User: The target is holo-[acyl-carrier-protein] synthase from Alphaproteobacteria.
Target sequence: MIIGIGSDLIDIRRVEKTLDRFGERFTNRVFTEIERAKSDRRKMRAASYAKRFAAKEACSKALGSGISMGVAWKELGVVNLPSGKPTIELTGSARERLDSLTPQGLVARIDVTITDDYPLAQAFVVISAWPSDWPVNV
Starting antibody Fv, heavy chain then light chain, each numbered sequentially: VH: QVQLLESGAELARPGASVKLSCKASGYTSTNGAFQWVRQRPGQGLEWIGAINTVGGGTRYSQKFKGKATLTADTSSSTASMQLSSLASEDSAVYYCARERGTDDYWGQGTSVTVSS VL: DIQMTQSPSSLSASLGGKVTITCKANQDVGFEVAWYQHKPGKGPRLLIYYLPFLASGISSRFSGSGSGRDYSFSISNLEPEDAATYYCLQTYSKSLTFGGGTKLEIK

Predicted complex (target, then binder):
Amino acid sequence: MIIGIGSDLIDIRRVEKTLDRFGERFTNRVFTEIERAKSDRRKMRAASYAKRFAAKEACSKALGSGISMGVAWKELGVVNLPSGKPTIELTGSARERLDSLTPQGLVARIDVTITDDYPLAQAFVVISAWPSDWPVNV
Amino acid sequence: QVQLLESGAELARPGASVKLSCKASGYTSTNGAFQWVRQRPGQGLEWIGAINTVGGGTRYSQKFKGKATLTADTSSSTASMQLSSLASEDSAVYYCARERGTDDYWGQGTSVTVSS
Amino acid sequence: DIQMTQSPSSLSASLGGKVTITCKANQDVGFEVAWYQHKPGKGPRLLIYYLPFLASGISSRFSGSGSGRDYSFSISNLEPEDAATYYCLQTYSKSLTFGGGTKLEIK
């Protein structure tokens, strides 16, 4: 069953501007260490950060949450599965929110797709609940 | 699409309490973050606090600690704010908002009038 | 709580013009400043978050910037619908704080 859906579209040029002005103050505040390590190695660094920024926003929409109660950004960590497929790892209050939305006896799964076509970056997130013994796509 | 419906206008005496409600409808239940803001006559906006309906985590402006109590009822899709020990300075329009990512959705405002 | 000192308290401008509104924080809030529009009889409307990021559906006529503790917000190519009160909001701390507001009139 679908728990939630979210999408987000962001202007990479505004991420470029923020990176230029605030550098690590922005990236350390918003992104996990894994996300920074991945993005800092990319030639198109701002696009990589923008895609992850959009994915975090899309995920918060899928949870039905806002980012108004402090720094929820790092609790929505974009990571890759062994297959290379992106997903989002939830920690802290974001994880607690997901757990409370997940029916008893089911496990939540987060599917994300991320793309960019300069100057835009886009993400879509689907959160679904499955029986714990249901096959997982990797 | 999210729609917020706030409860109707309130008249109260000094020292009383009122409970304002904010009902979300649309794509999801009330599960999410709700914020409350007020505007006194001739004044600017004041942030009151926020509640995560999941887990019940709350945040309050220092000014409103002890004045406002935020709660939520997921079964009725309703976020509520109780204002206690009302005084004339609590006469204002009270807004609720729901955030979803960086989008926000605001109610129409609820008038509270405190008079003897 | 963090204080946001907003200026001016009111201003008038002509259609097609540009206005700039400022907020000063009493401590460093970095990029975590938002700007809201509020019209009588309506709920507030988010325009800008985290300094330069536009909220969904908001015109690029709106812009935000900042350095240190000084933050600015601008509206270019003013339209009649821009007549409103504008507020800065710091979102850095767990206790959010609005500035005092700026009433914009369009002549």
The structures and outcomes discussed here are all computed; no laboratory binding data stand behind them. Step 1 is the light-chain change F53E, in CDR-L2. What does F53 do, and how does E53 fare?

Expert: Light-chain F53 sits against the target's I10, R14, V15, T18, F26 and F53, a largely greasy pocket with one arginine at its edge. F53E is predicted to weaken binding severely, so the starting design remains the current lead. The model gives no reliable placement for E53. A likely reason is that a charged side chain is costly to bury among so many hydrophobic ones.

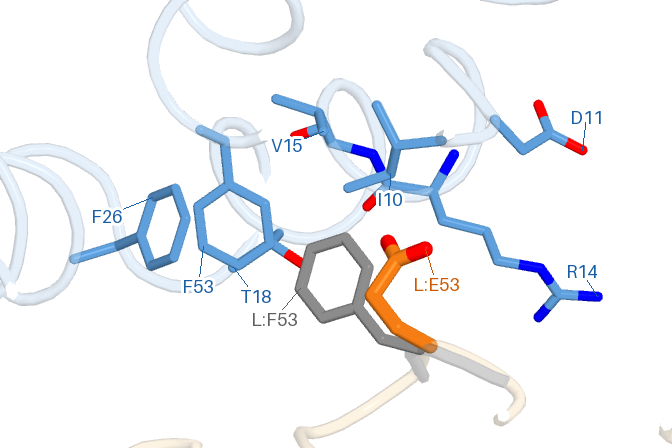
Light-chain F53E laid onto the earlier design's pose, with the old side chain gray, the new one orange, and target residues including I10, R14, V15, F26 and F53 blue. Dashes in these pictures mark polar contacts in a single prediction; a bond that most other predictions lack is treated as absent in the text.

User: Step 2 joins heavy-chain R98K, in CDR-H3, with light-chain Y92F, in CDR-L3. R98 hydrogen-bonds to the backbone of target G64, while Y92 only grazes target R29. What happens?

Expert: The pair is predicted to be neutral, and the current lead stays. K98 keeps the hydrogen bond to the G64 backbone, and F92 still just brushes R29. Lysine is also positively charged and able to hydrogen-bond, which probably explains why so little changes at 98.

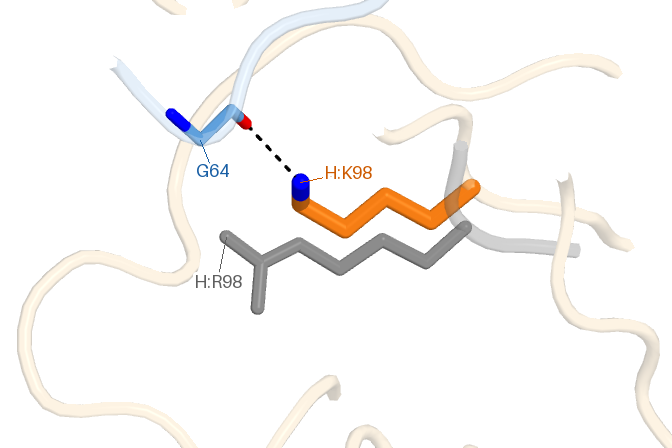
Heavy-chain R98K beside target G64.

User: Step 3 is light-chain F31D/E32D, in CDR-L1. F31 lies against target F22, F26 and R29, and E32 forms a salt bridge with target R29. Does a pair of aspartates work here?

Expert: It comes out far behind in the prediction, and the current lead is kept. Neither aspartate has a dependable position in the model, so there are no new contacts to read. The loss of F31's aromatic surface next to two target phenylalanines is a plausible cause, but the two changes are not separated.

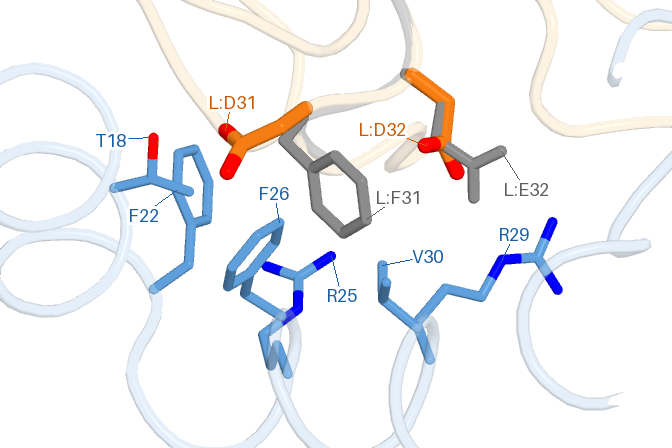
Light-chain F31D/E32D laid onto the earlier design's pose, near target F22, R25, F26 and R29.

User: Step 4 is heavy-chain A33I/E99L. A33, in CDR-H1, has no steady contact with the target; E99, in CDR-H3, hydrogen-bonds to target S68. What do larger, greasier side chains do?

Expert: Together they are predicted to be strongly deleterious, so the lead is unchanged. I33 does reach target M69 and G70, but heavy-chain A50 and R59 both lose their contact with M69. L99 merely skims I67 and S68. Leucine's side chain cannot hydrogen-bond, so losing the link to S68 probably contributes.

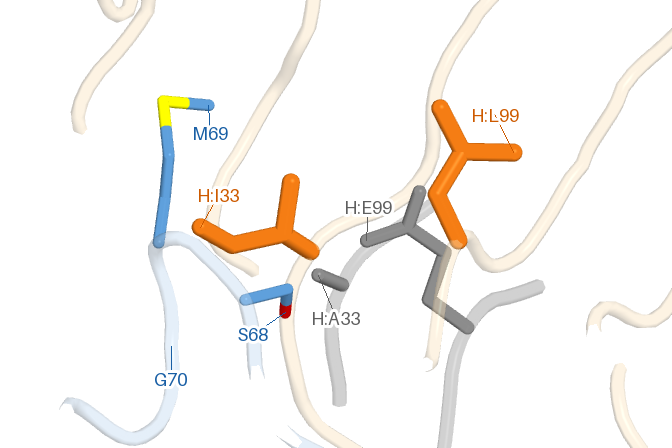
Heavy-chain A33I/E99L in the new pose with the old binder overlaid, near target S68, M69 and G70.

User: Step 5 is heavy-chain G32F/T58L. G32, in CDR-H1, lightly touches target G64 and R97, and T58, in CDR-H2, lightly touches target M69. Is there anything to gain at such marginal positions?

Expert: The pair comes out ahead in the prediction and becomes the current lead. Yet F32 and L58 themselves still make only slight contact, with G64 and M69. What changes is the pose: heavy-chain N31 now hydrogen-bonds to R97 and to the backbone of L63, and the backbone of heavy-chain V54 bonds to R97. In exchange, the light chain gives up D28's salt bridge with R25, Y50's hydrogen bond to W73 and P52's backbone bond to R14. The benefit may therefore come through the shifted pose rather than from direct contact by the new side chains.

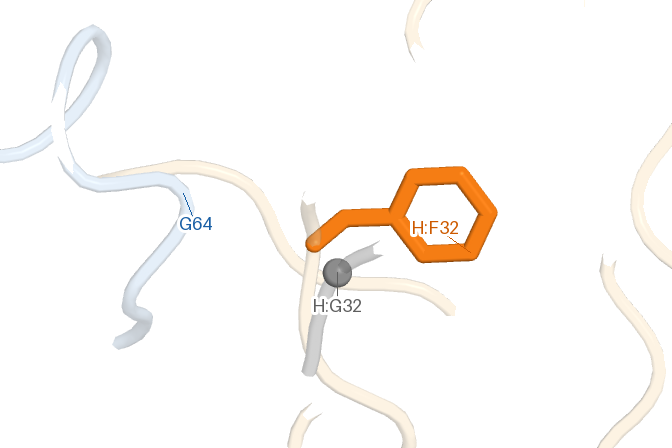
Heavy-chain G32F in the new pose with the old binder overlaid, near target G64.

User: Step 6 puts heavy-chain R59N/R100L and light-chain D28R into the current lead. R59 touches target M69 and hydrogen-bonds to the backbone of S68 and M69. R100 lies on target K61 and hydrogen-bonds to the backbone of I5 and K61. D28 has no steady contact now. How does the trio do?

Expert: It is predicted to weaken binding by a wide margin, and the lead stands. None of the three new residues is placed reliably. R100L removes a side chain that can hydrogen-bond to the target backbone, which may be part of the cost, but the blame cannot be divided among the three.

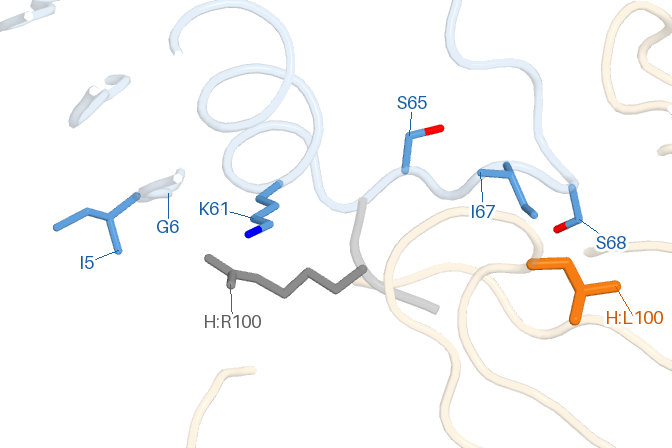
Heavy-chain R100L laid onto the earlier design's pose, near target I5, K61, S65 and S68.

User: Step 7 is heavy-chain N52P/L58F, both in CDR-H2, with light-chain Y50H, in CDR-L2. N52 rests on target M69 and R97, L58 grazes M69, and light-chain Y50 lies on target W73. What is the result?

Expert: This combination comes out behind in the prediction, so it is not carried forward. P52 still meets M69 and R97, H50 still covers W73, and heavy-chain N31 even gains a hydrogen bond to the backbone of A62. Only the faint touch from position 58 disappears. These contacts do not explain the drop.

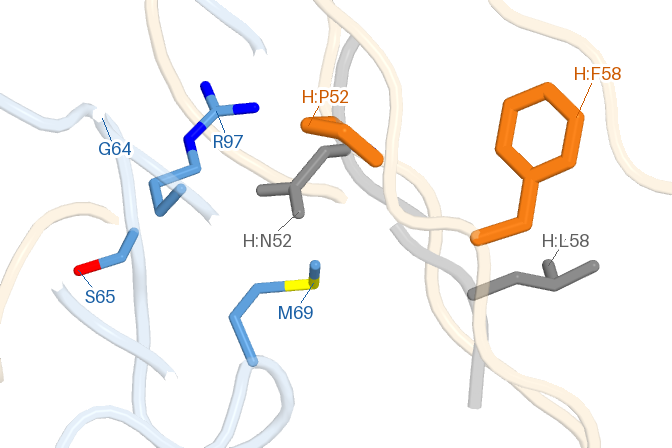
Heavy-chain N52P/L58F near target G64, S65, M69 and R97.

User: Step 8 returns heavy-chain F32 to glycine and adds light-chain T91Y, in CDR-L3: F32G with T91Y. F32 just meets target G64, and T91 just meets target I67. Does it matter?

Expert: Predicted binding falls steeply, and the current lead remains. The model offers no trustworthy position for G32 or Y91. Such light contacts in the parent do not account for so large a loss, and the two changes cannot be told apart here.

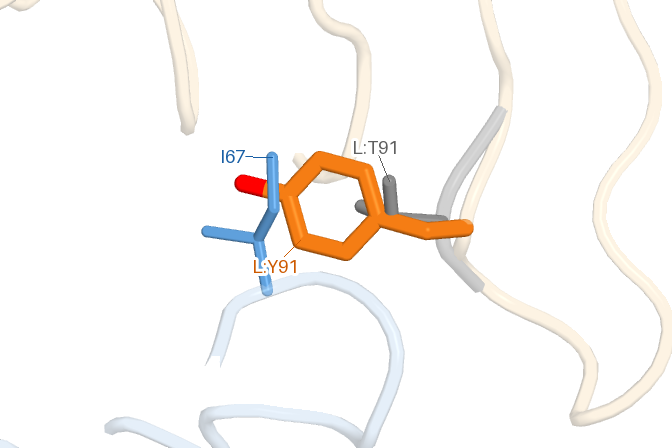
Light-chain T91Y laid onto the earlier design's pose, near target I67.

User: Step 9 is a single change, light-chain P52V in CDR-L2. In the current lead, P52 has only slight contact with target T18. What does valine do?

Expert: P52V is predicted to be beneficial, and it becomes the current lead. V52 rests on target R14, and its backbone hydrogen-bonds to R14. The pose also shifts: heavy-chain N52 now hydrogen-bonds to the backbone of G70, and heavy-chain A33 reaches M69, though N31 loses its bond to the L63 backbone. Closer contact with R14 is a reasonable explanation, alongside the wider shift.

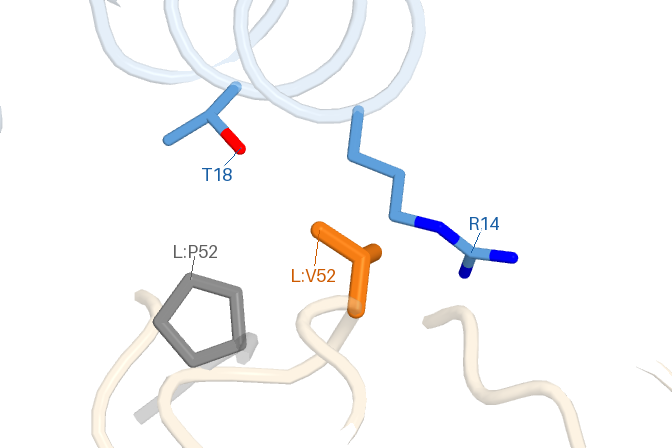
Light-chain P52V near target R14 and T18.

User: Step 10 tries heavy-chain N52P again, now with light-chain F31L/Y50T. N52 hydrogen-bonds to the backbone of target M69 and G70. F31 lies against F22, F26 and R29, and light-chain Y50 contacts and hydrogen-bonds to W73. Does the new background help?

Expert: No, the trio is predicted to be deleterious, and the lead holds. P52 touches M69 and R97 but loses both backbone hydrogen bonds. L31 meets R25 and R29 and no longer F22 or F26, while T50 keeps its contact and hydrogen bond with W73. Proline's side chain cannot hydrogen-bond, which fits the loss at 52, though the prediction doesn't isolate it.

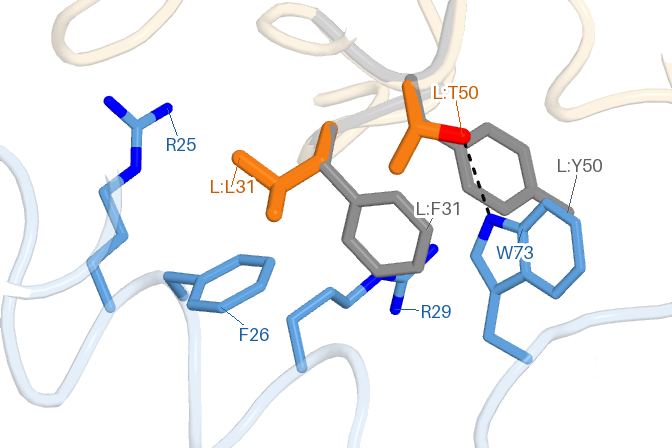
Light-chain F31L/Y50T in the new pose with the old binder overlaid, near target R25, F26, R29 and W73.

User: Step 11 changes only heavy-chain N52, the residue bonded to the backbone of target M69 and G70, to tyrosine: N52Y. What does it do alone?

Expert: Alone, N52Y comes out behind in the prediction, and the lead is unchanged. Y52 covers M69 but makes neither of the old hydrogen bonds. Heavy-chain A33 and R59 also lose their contact with M69, and R59 loses its bond to the S68 backbone. The larger ring probably crowds these neighbors.

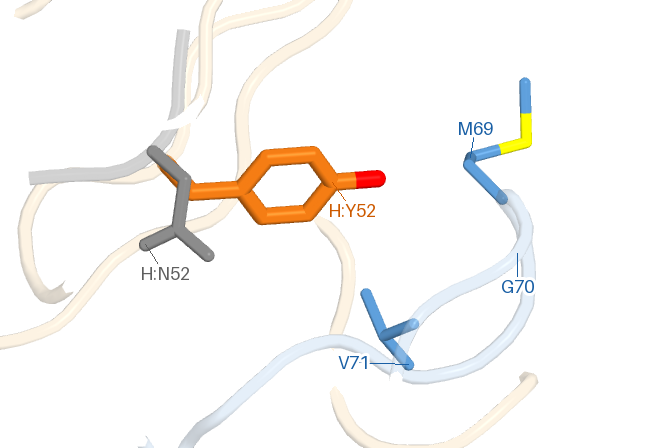
Heavy-chain N52Y near target M69, G70 and V71.

User: Step 12 is heavy-chain F32A, alone. F32 grazes target R97. Is the aromatic ring needed?

Expert: Apparently not: the change is predicted to be neutral, and the lead stays. A32 lightly touches G64 and R97. With so little contact before or after, a small effect is unsurprising.

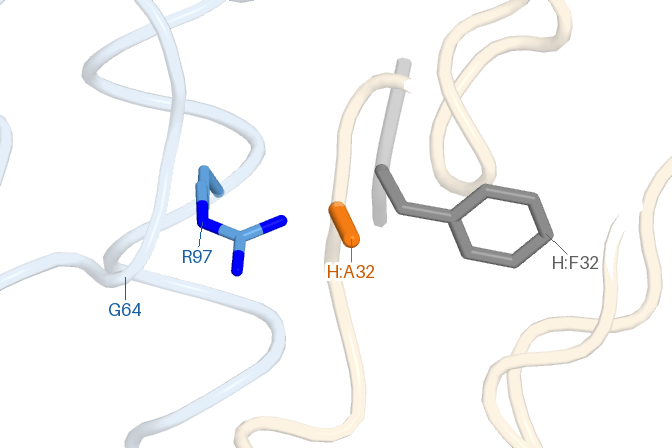
Heavy-chain F32A near target G64 and R97.

User: Step 13 is light-chain G30S/Y92G/L96I. G30, in CDR-L1, skims target F22 and R25; Y92 has no steady contact; L96, in CDR-L3, lies on target M69. Where does this land?

Expert: Level with the current lead, which is kept; the trio is predicted to be neutral. S30 now meets R29, G92 still contacts nothing steadily, and I96 moves from M69 to S68. Elsewhere, heavy-chain Q35 and W47 gain S68, while E99 loses M69. Gains and losses may roughly cancel.

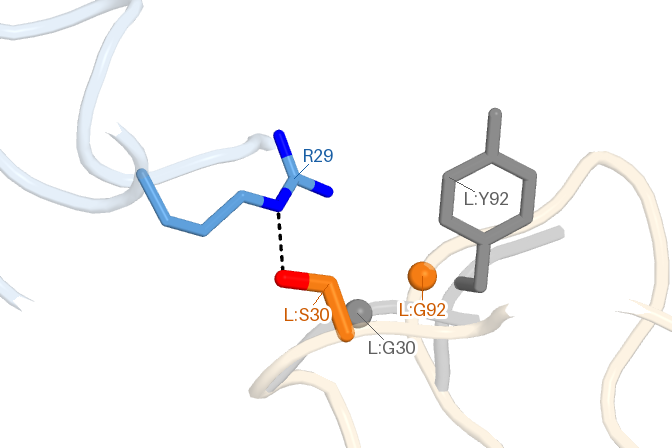
Light-chain G30S/Y92G in the new pose with the old binder overlaid, near target R29.

User: Step 14 brings back heavy-chain N52Y, now with heavy-chain R100Q and light-chain T91Y. N52 bonds to the backbone of M69 and G70, R100 contacts K61 and bonds to its backbone, and T91 has no steady contact. Does company change the result?

Expert: It does: the trio is predicted to strengthen binding and becomes the current lead. Y52 now spans target G64, S65, M69 and R97, with hydrogen bonds to S65 and to the M69 backbone. Q100 preserves both the contact with K61 and the bond to its backbone, and Y91 reaches I67. The broad, partly polar surface of tyrosine may suit this loop once the pose accommodates it. Since N52Y alone falls behind, its partners or their combination must matter, but which one is unresolved.

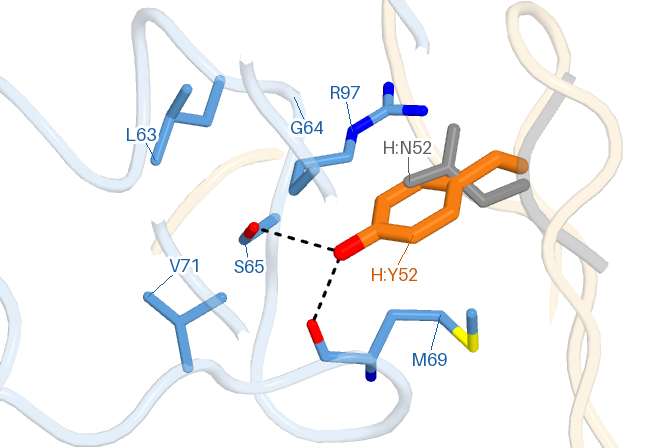
Heavy-chain N52Y in the new pose with the old binder overlaid, near target G64, S65, M69 and R97.

User: Step 15 is heavy-chain A50Y/V54S with light-chain Y50F. Heavy-chain A50 touches target S68 and M69. V54 touches L101 and its backbone bonds to R97. Light-chain Y50 lies among V30, F53 and W73. What follows?

Expert: The set comes out far behind in the prediction and is dropped. Heavy-chain Y50 bonds to the M69 backbone, and light-chain F50 keeps its contacts and adds F26. S54 keeps the backbone bond to R97 but loses L101. Heavy-chain R59 loses both its contact with M69 and its bond to the S68 backbone, perhaps because the bulkier Y50 crowds it.

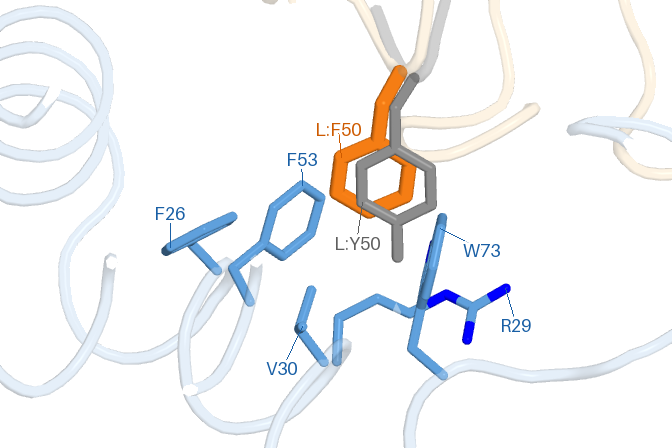
Light-chain Y50F near target F26, V30, F53 and W73.

User: Step 16 is heavy-chain A50K/E99D/G101S. A50 touches S68 and M69. E99 contacts G66, I67 and S68, with hydrogen bonds to S68 and to the backbone of I67 and S68. G101 shares a backbone-to-backbone hydrogen bond with S65. Can these be swapped?

Expert: Not in this combination, which is predicted to weaken binding greatly; the lead stays. K50 bonds to S68 and S101 touches K61, but the bond between G101 and S65 is gone, and D99 barely meets S68. Aspartate has glutamate's charge on a shorter side chain, so insufficient reach is a likely factor.

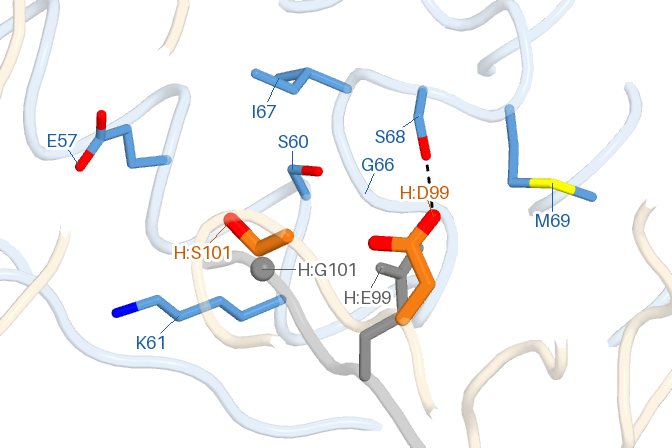
Heavy-chain E99D/G101S near target E57, K61, G66, I67 and S68.

User: Step 17 changes the same two CDR-H3 positions to larger rings, heavy-chain E99F/G101H. The starting contacts are those just described. What does the prediction say?

Expert: E99F/G101H is predicted to be deleterious, though less drastically than the previous set, and the lead is retained. H101 gains hydrogen bonds to E57 and to the G66 backbone and touches I67 and W73. F99 keeps only I67, and the backbone bond to S65 is lost. Phenylalanine's side chain cannot replace glutamate's hydrogen bonds, which may outweigh the histidine's gains.

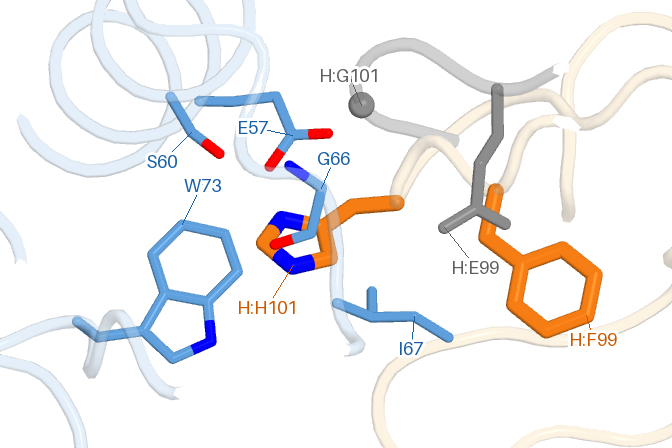
Heavy-chain E99F/G101H in the new pose with the old binder overlaid, near target E57, G66, I67 and W73.

User: Which design finishes best?

Expert: The step 14 design does, and it is predicted to bind far better than the start. It carries heavy-chain G32F/N52Y/T58L/R100Q and light-chain P52V/T91Y.
Final design, heavy chain then light chain: VH: QVQLLESGAELARPGASVKLSCKASGYTSTNFAFQWVRQRPGQGLEWIGAIYTVGGGLRYSQKFKGKATLTADTSSSTASMQLSSLASEDSAVYYCAREQGTDDYWGQGTSVTVSS VL: DIQMTQSPSSLSASLGGKVTITCKANQDVGFEVAWYQHKPGKGPRLLIYYLVFLASGISSRFSGSGSGRDYSFSISNLEPEDAATYYCLQYYSKSLTFGGGTKLEIK

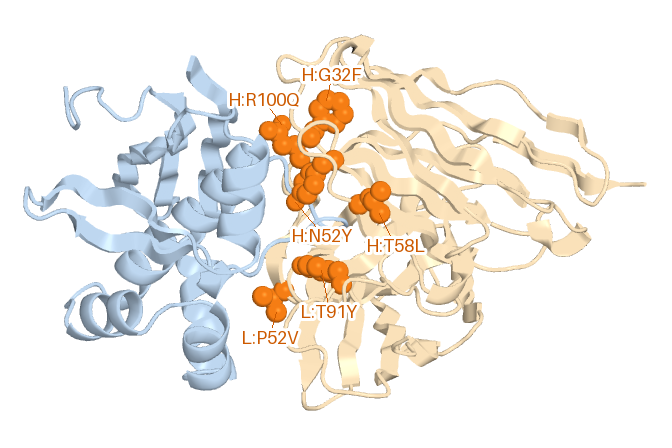
The whole final complex, with the target pale blue, the binder pale orange, and the side chains that differ from the start shown as orange spheres.

User: What does this target want from a binder?

Expert: The predictions favor two anchors. On the helices, light-chain F53 fills the pocket around I10, V15 and target F53, and it should stay hydrophobic: the acidic replacement fails on its own. Light-chain F31 beside F22 and F26 also looks best left aromatic, and E32 pairs with R29, though changes there were tested only in company. Valine at light-chain 52 is favored next to R14.

The second anchor is the target loop from G64 to G70. Heavy-chain E99 looks important for its length and its hydrogen bonds; leucine, aspartate and phenylalanine all appear in losing sets. Glycine at 101 keeps a backbone bond to S65 that serine and histidine lose, but E99 changed each time too. Position 100 favors a side chain that can hydrogen-bond to the K61 backbone, as arginine and glutamine do. Tyrosine at heavy-chain 52 is favored only alongside R100Q and T91Y, while proline there sits in two losing sets.

Small residues look prudent at heavy-chain 33 and 50, where larger ones accompany losses of neighboring contacts. Heavy-chain 32 tolerates phenylalanine or alanine, and light-chain 92 seems permissive. The main things to avoid are acids in the greasy helix pocket, and added bulk or lost hydrogen bonds around the S68 and M69 loop.